# A helical minibinder on an SH3 domain-containing protein

The binder covered a patch of strands and loops on its target, an SH3 domain-containing protein, where exposed valine, leucine and proline side chains lay between charged edges.

Target: MSVKKYLVVSPHESEFPSPITFRKGAPLVVGEEYEGSEGWDNWFLCSTPGQEPGWVPGQIIERLDGTAGRALDDYTARELDVQEGEVLIGTRALNGWLWCEKSNGSASGWVPLENLKEIPE

Starting binder, 81 residues: SMSEQEQYEALRQRMINMVEEFLEEMGGELDEEQRELLADFAAALKGTENMKEFYAVMREFGRNETFYELFDLIIEFFASQ

Structure prediction before any mutation:
């Protein structure tokens, strides 16, 4: 997993105040795949006890049948609020989104790759 | 593309179907409290009209340790199918 810097070229705001969060092994009911024009493929709307339903990357879902699944990894759907011109540290890209940290370490979360431009080292 | 309402309806129905199938097939293995809790959960889901209400049901029942254990058993049941 490589660490790279990214410039925010358009702002992003979180839409989910209570992002679904769980640990590896969590029981999941797997809903519909995201259907949008953004190219964000392989995201599924999932539900687990005590949490608001939320989008989970298919890579971390062990599908036990068409609707039952288990988490293959710890996960949070938390998104990061960012403004144009910010520089972020990105570590993991999944399905058109990048897990980012503020350069001062104050916050972390998912940001759409389309809002970012990679800064060459 | 599916609206939030359509996403809710599909997820709700999948959850109800899973619970009801589990009760039909495994209800004899459960005690009265367990059966009643799952029946109450299914009934609560059937009474919802949107994603906000669905989440409220999941949160309420998710506070119950017995419910969480039952939910885990439901997922295990479908894994064995």
């Amino acid at each position: 997993m490589s660490v790279k810097k990214y410039l925010v070229v358009s702002p992003h705001e979180s839409e989910f105040p209570s992002p679904i969060t769980f640990r590896k092994g969590a029981p999941l009911v797997v809903g519909e795949e995201y259907e949008g024009s953004e190219g964000w493929d392989n995201w599924f709307l999932c539900s687990t006890p005590g949490q608001e339903p939320g989008w989970v990357p298919g890579q971390i879902i062990e599908r036990l049948d068409g609707t039952a699944g288990r988490a293959l990894d710890d996960y949070t759907a938390r998104e990061l609020d960012v403004q144009e011109g910010e520089v972020l540290i990105g570590t993991r890209a999944l399905n058109g989104w990048l897990w980012c940290e503020k350069s001062n370490g104050s916050a972390s979360g998912w940001v759409p790759l389309e809002n970012l431009k990679e800064i060459p080292e | 593309s599916m609206s939030e309402q359509e996403q809710y309806e599909a997820l709700r129905q999948r959850m109800i179907n899973m619970v009801e199938e589990f009760l039909e097939e495994m209800g004899g293995e459960l005690d009265e409290e367990q059966r009643e809790l799952l029946a109450d959960f299914a009934a609560a889901l059937k009474g919802t009209e949107n994603m906000k209400e669905f989440y409220a049901v999941m949160r309420e029942f998710g506070r119950n340790e017995t419910f969480y254990e039952l939910f885990d058993l439901i997922i295990e049941f479908f894994a064995s199918q």

All structures and effects on binding described here came from computational prediction, not from bench experiments. Each variant was compared with its parent, the best design up to that point.

## The target's proline-bearing loop and its neighbors

The first variant combined M58W and A79W. Binder M58 had rested on target T48 and P49, with a backbone hydrogen bond to G50, while binder A79 met target L64. The pair was computed to be strongly unfavorable. No reliable placement emerged; either tryptophan may have been too bulky.

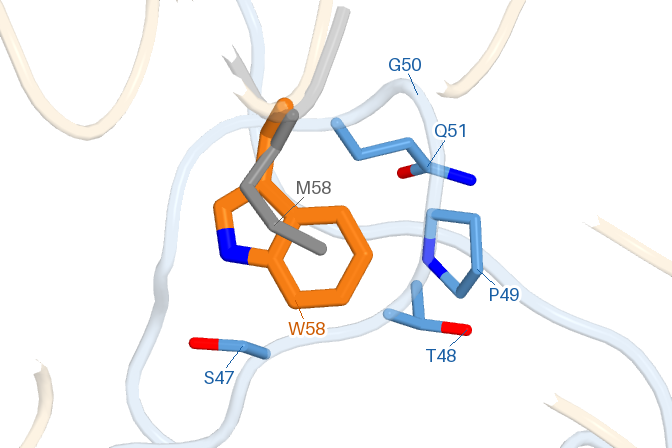
M58W beside target S47 through Q51, with the old side chain gray, the new one orange and target residues blue, as in all close-ups. Here and below, any dashes link polar atoms that lie close in one sampled model; the text follows the consensus of the predictions, so the two can differ.

A10F, Y55N and F67Y altered binder residues that had respectively grazed target E32, leaned on Q51 and E52, and covered P49. The computed effect was again very unfavorable. With the binder's position uncertain, contacts could not explain why.

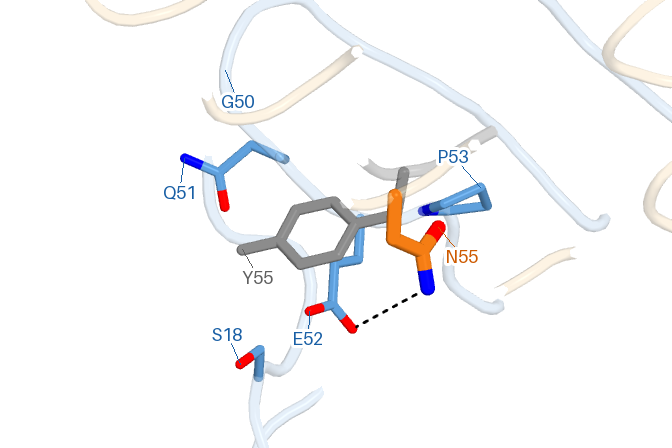
Y55N near target Q51, E52 and P53.

M15R, F54Y and A79E replaced side chains lying against target V29, the S47/P53 pair and L64, in that order. This set was predicted to be highly unfavorable and gave no dependable complex. Putting charges or a hydroxyl against largely nonpolar surface probably carried a desolvation cost.

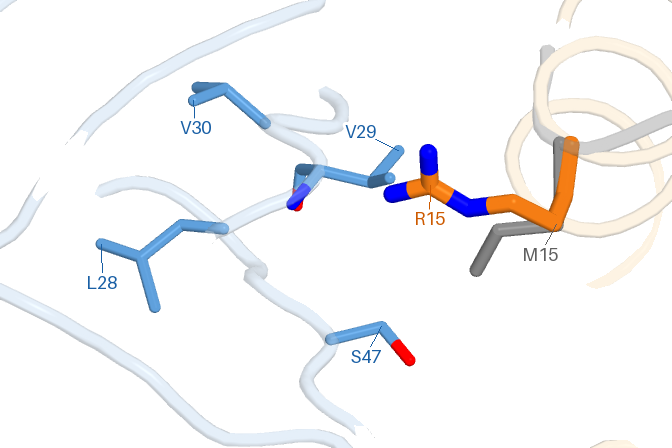
M15R near target V29, with the variant superposed on the earlier design's pose.

Y55I and F67R changed the binder's contacts with target Q51 and E52 and with target P49. Together they were computed to be unfavorable. Binder I55 shifted to target E52 and P53, and binder F78 gained target A68, but the new arginine found no stable partner. Losing the phenyl ring over the proline was a plausible cause.

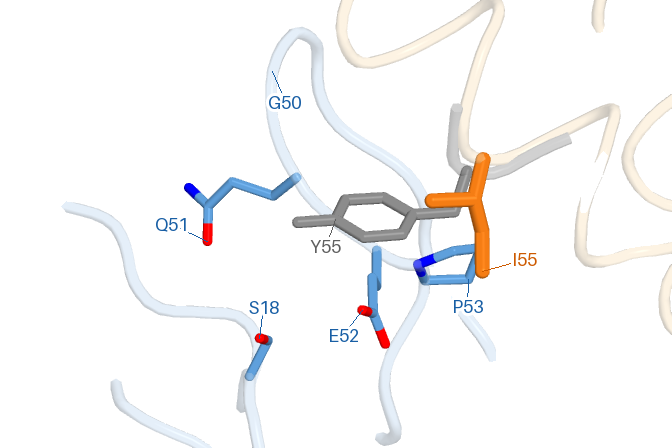
Y55I alongside target E52 and P53.

Y55R and M58F both fell in binder helix 3, where the old residues spanned the target loop from T48 to E52. The prediction was sharply unfavorable, and the binder had no convincing position. As with tryptophan, a rigid ring at 58 may have fitted less well than flexible methionine.

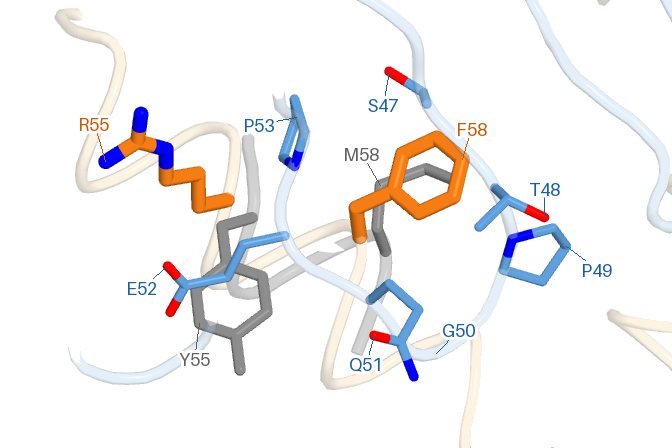
M58F and Y55R along target S47 through P53.

## Helix 1 and the target's acidic edge

R14E was paired with F67I, at the binder's contact with target P49. Binder R14 had hydrogen-bonded to the backbone of target V30 and G31, touched T67 and formed a salt bridge with E32. The variant was computed to be unfavorable. Binder E14 retained only target T67, I67 hardly reached the proline, and the salt bridge from binder D72 to target R70 disappeared. Glutamate cannot donate arginine's hydrogen bonds, though the weakened proline contact may also have mattered.

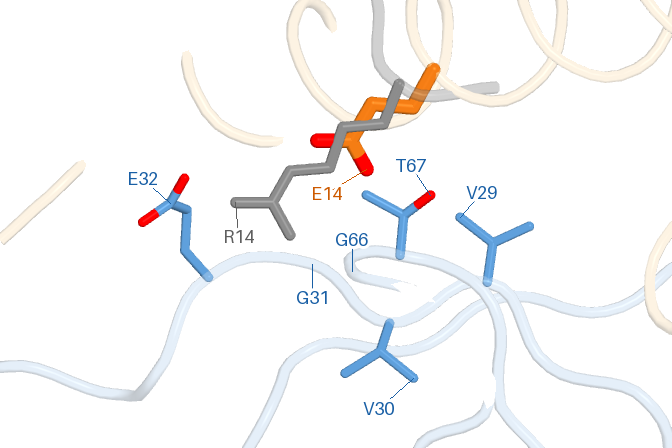
R14E near target V30, G31, E32 and T67.

L11A shortened a leucine nestled among target L45, S47 and P53, while E76D shortened a salt-bridge partner of target R70. The computed outcome was unfavorable. Binder D76 kept the bridge, but A11 reached only target P53, and binder R14 lost its hydrogen bonds to the target backbone. The leucine probably both filled a hollow and steadied helix 1.

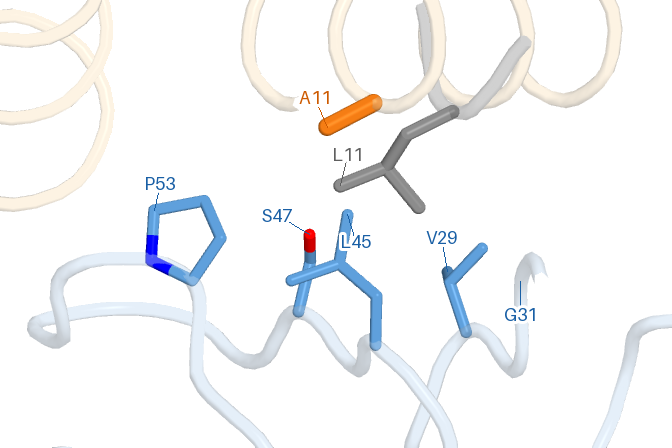
L11A among target L45, S47 and P53.

Q7Y and M51F placed rings where binder Q7 had touched target L45 and W55, and binder M51 target P53. This combination was computed to be favorable and became the parent. Binder Y7 lay against target E32 and W55 and hydrogen-bonded to the backbone of E35, while binder F51 covered target L45 as well as P53. Broader packing and the new bond probably outweighed a lost contact between binder I75 and target R70.

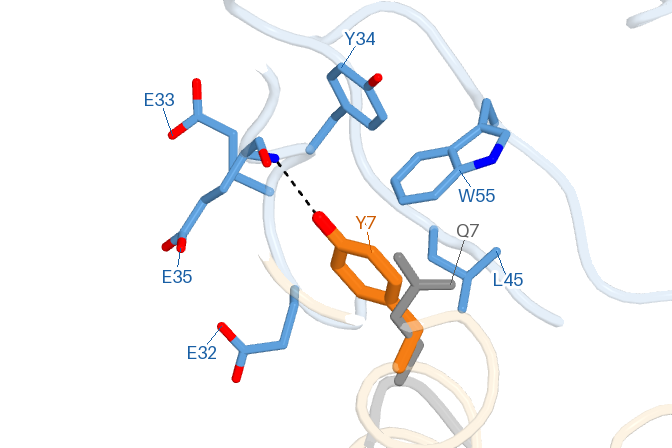
Q7Y beside target E32, E35 and W55.

## Helices 3 and 4, from target P49 to R70

F54L, G62N and Y68W came next. Binder F54 had sat on target S47 and P53, binder G62 had skimmed target P49 and G50, and binder Y68 had touched target P49. The result was computed to be heavily unfavorable. Binder N62 pressed on target P49 and G50 and binder W68 added target P27, but L54 scarcely reached target P53, and binder M58 lost its backbone bond to target G50. The target loop was probably seated less well despite the added contacts.

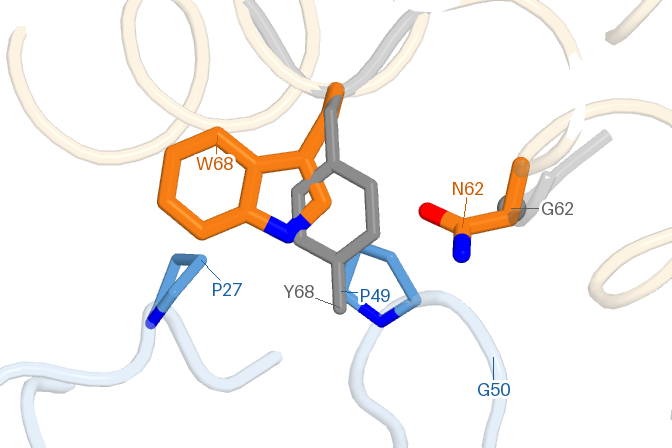
Y68W and G62N with target P27, P49 and G50.

Y55H, D72E and A79M changed the binder's contacts with target Q51 and E52, R70, and L64, respectively. The computed effect was essentially neutral, so the parent stayed. Binder H55 kept target E52, binder E72 moved to target P27, and binder M79 spread over target E62 and A68 through R70. That packing may have offset the loss of the salt bridges from binder positions 72 and 76 to target R70.

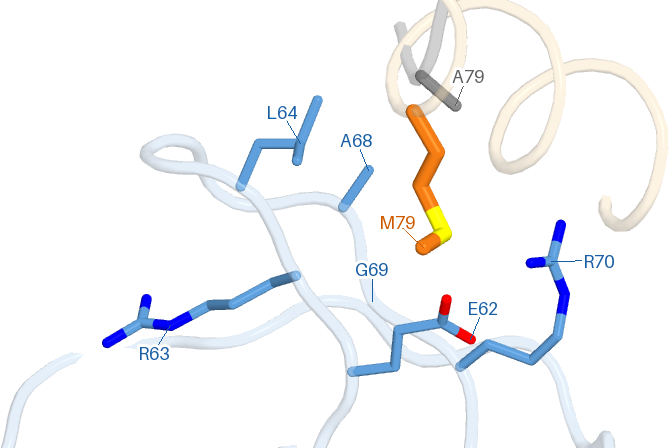
A79M near target E62, A68, G69 and R70.

A10Q, R14H and E76D affected a glancing contact with target E32, the arginine's network around target V30 to E32, and a salt bridge to target R70. They were computed to be unfavorable together. Binder Q10 settled against target E32, D76 kept its bridge and nearby contacts grew, but H14 held only target T67. As with R14E, lost hydrogen bonds to the target backbone were a likely cost.

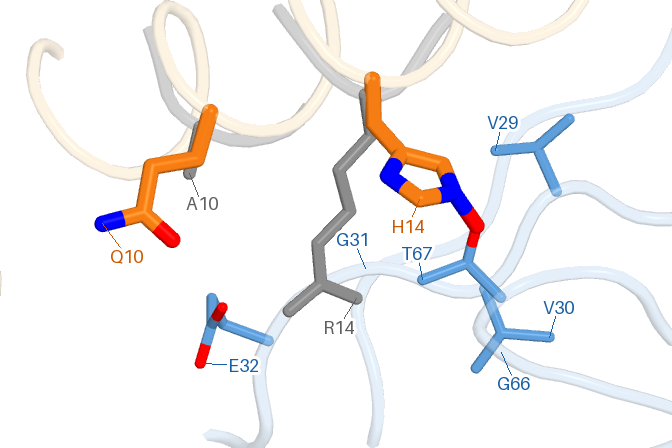
R14H and A10Q near target V30, E32 and T67.

L11F enlarged the residue among target L45, S47 and P53; Y55F removed a hydroxyl beside target Q51 and E52; and D72S removed a salt-bridge partner of target R70. A large unfavorable change was computed. Binder F55 kept its neighbors, S72 merely brushed target P27, and F11 added target V29, G31 and C46 while leaving P53. Binder R14 lost its bond to target G31, suggesting that the larger ring displaced helix 1, although the missing salt bridge could have contributed.

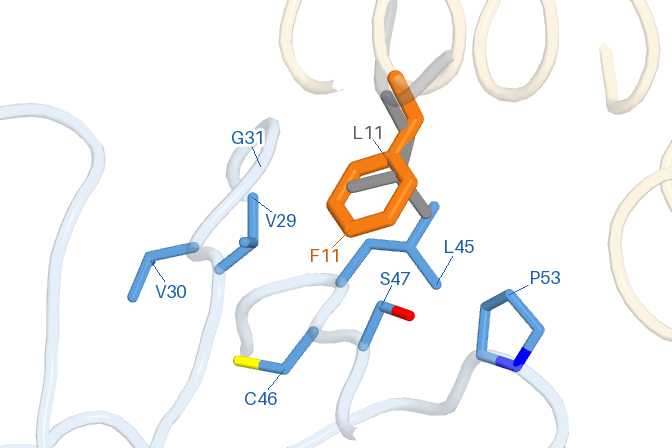
L11F among target V29, G31, L45, C46 and S47.

Y55G, E76T and A79G trimmed side chains that had met target Q51 and E52, R70, and L64, respectively. The set was computed to be favorable and was carried forward as the parent. The glycines made only faint contact, but binder T76 hydrogen-bonded to target R70, which also gained a backbone-mediated hydrogen bond with binder D72 and packing from binder I75. Helix 4 may have settled more closely, though no substitution could be credited alone.

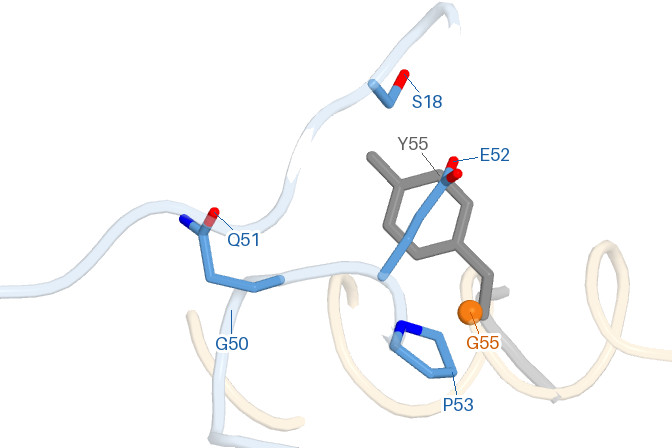
Y55G near target Q51, E52 and P53.

## The target's exposed strands and the rim

M15V, I75V and F78V introduced valines. Binder M15 had touched target V29, binder I75 target P27, L28, A68 and R70, and binder F78, lightly, target D65 and A68. Little net change was computed, and the parent was retained. The valines contacted target V29, P27 and A68, respectively, while binder D72 lost its backbone-mediated bond to target R70. Smaller nonpolar side chains apparently sufficed.

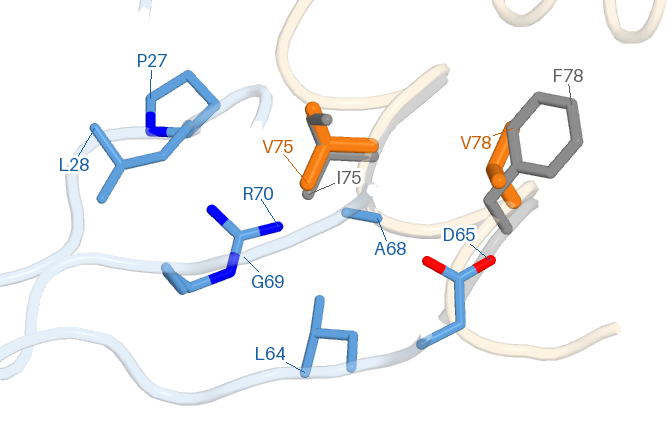
I75V and F78V near target P27, L28, A68 and R70.

A10V, R14N and Y68N changed the light contact with target E32, the arginine's network, and a ring over target P27 and P49. This variant was computed to be about level with the parent and was not kept. Binder V10 met target E32, N68 only grazed target P49, and binder L11 and M58 extended their packing. Unlike glutamate or histidine, binder N14 preserved the hydrogen bond to target V30, which may explain why it was tolerated.

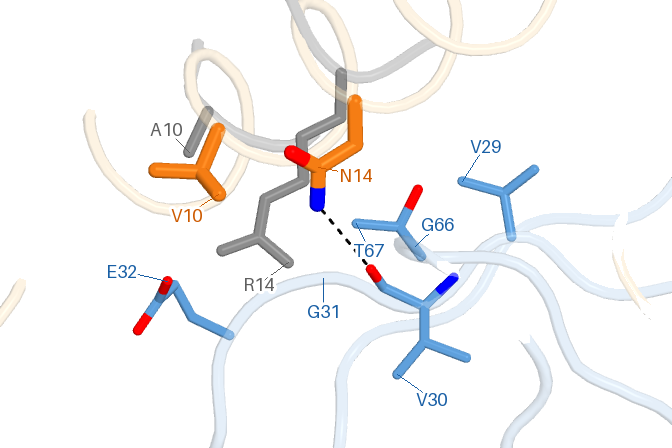
R14N and A10V beside target V30, E32 and T67.

M15V was then combined with F51M, at the binder's contacts with target V29 and with target L45 and P53. The computed difference was negligible, leaving the parent in place. Those contacts all survived. Since methionine served at 51, Q7Y may have supplied most of the earlier gain, although it was never tested alone.

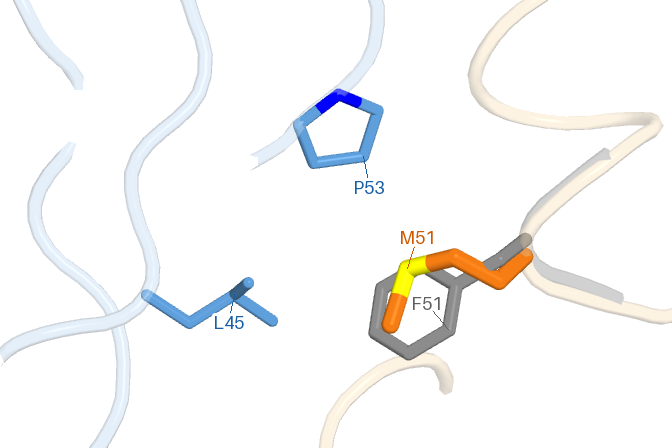
F51M against target L45 and P53.

M2K and Y68N replaced a methionine against target E32 and the tyrosine over target P27 and P49. The pair was computed to be neither favorable nor unfavorable, and the parent stood. Binder N68 again made little contact. Binder K2 formed a salt bridge with target E32 while binder R14 lost its own, so one charge partner seemingly replaced another.

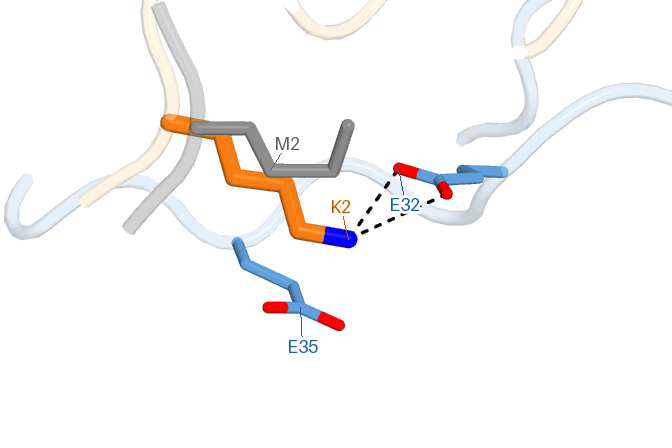
M2K near target E32 and E35.

## What this surface wants

The best design carried Q7Y, M51F, Y55G, E76T and A79G. It was computed to be far more favorable than the start, with a confidently predicted interface.

Its sequence: SMSEQEYYEALRQRMINMVEEFLEEMGGELDEEQRELLADFAAALKGTENFKEFGAVMREFGRNETFYELFDLIITFFGSQ

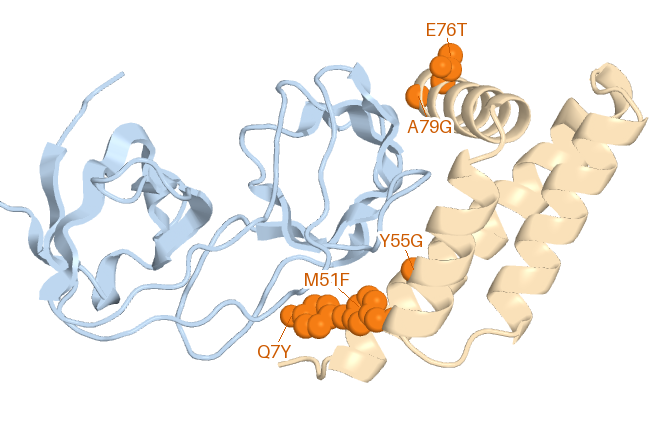
The whole final complex, with the target pale blue, the binder pale orange and side chains that differ from the start as orange spheres.

Because substitutions came in groups, preferences at single positions remained inferences. The predictions favored a fitted nonpolar center: binder L11 among target L45, S47 and P53, binder F54 and M58 along the adjoining loop, and binder F67 over target P49. Binder F71, never varied, spanned target P27, V29 and P49. Binder positions 15, 51 and 75 tolerated alternative nonpolar side chains, and 55 and 68 needed no ring.

At the edges, the predictions favored hydrogen bonds: tyrosine at binder 7 reaching the backbone of target E33 and E35, arginine or asparagine at binder 14 reaching that of target V30, and binder D72 and T76 engaging target R70. Individual salt bridges appeared replaceable.

The changes to avoid, on these predictions, were resizing binder L11, replacing F54 or F67, putting a ring at 58, placing charge against the nonpolar center, and adding contacts at the expense of hydrogen bonds to the target backbone.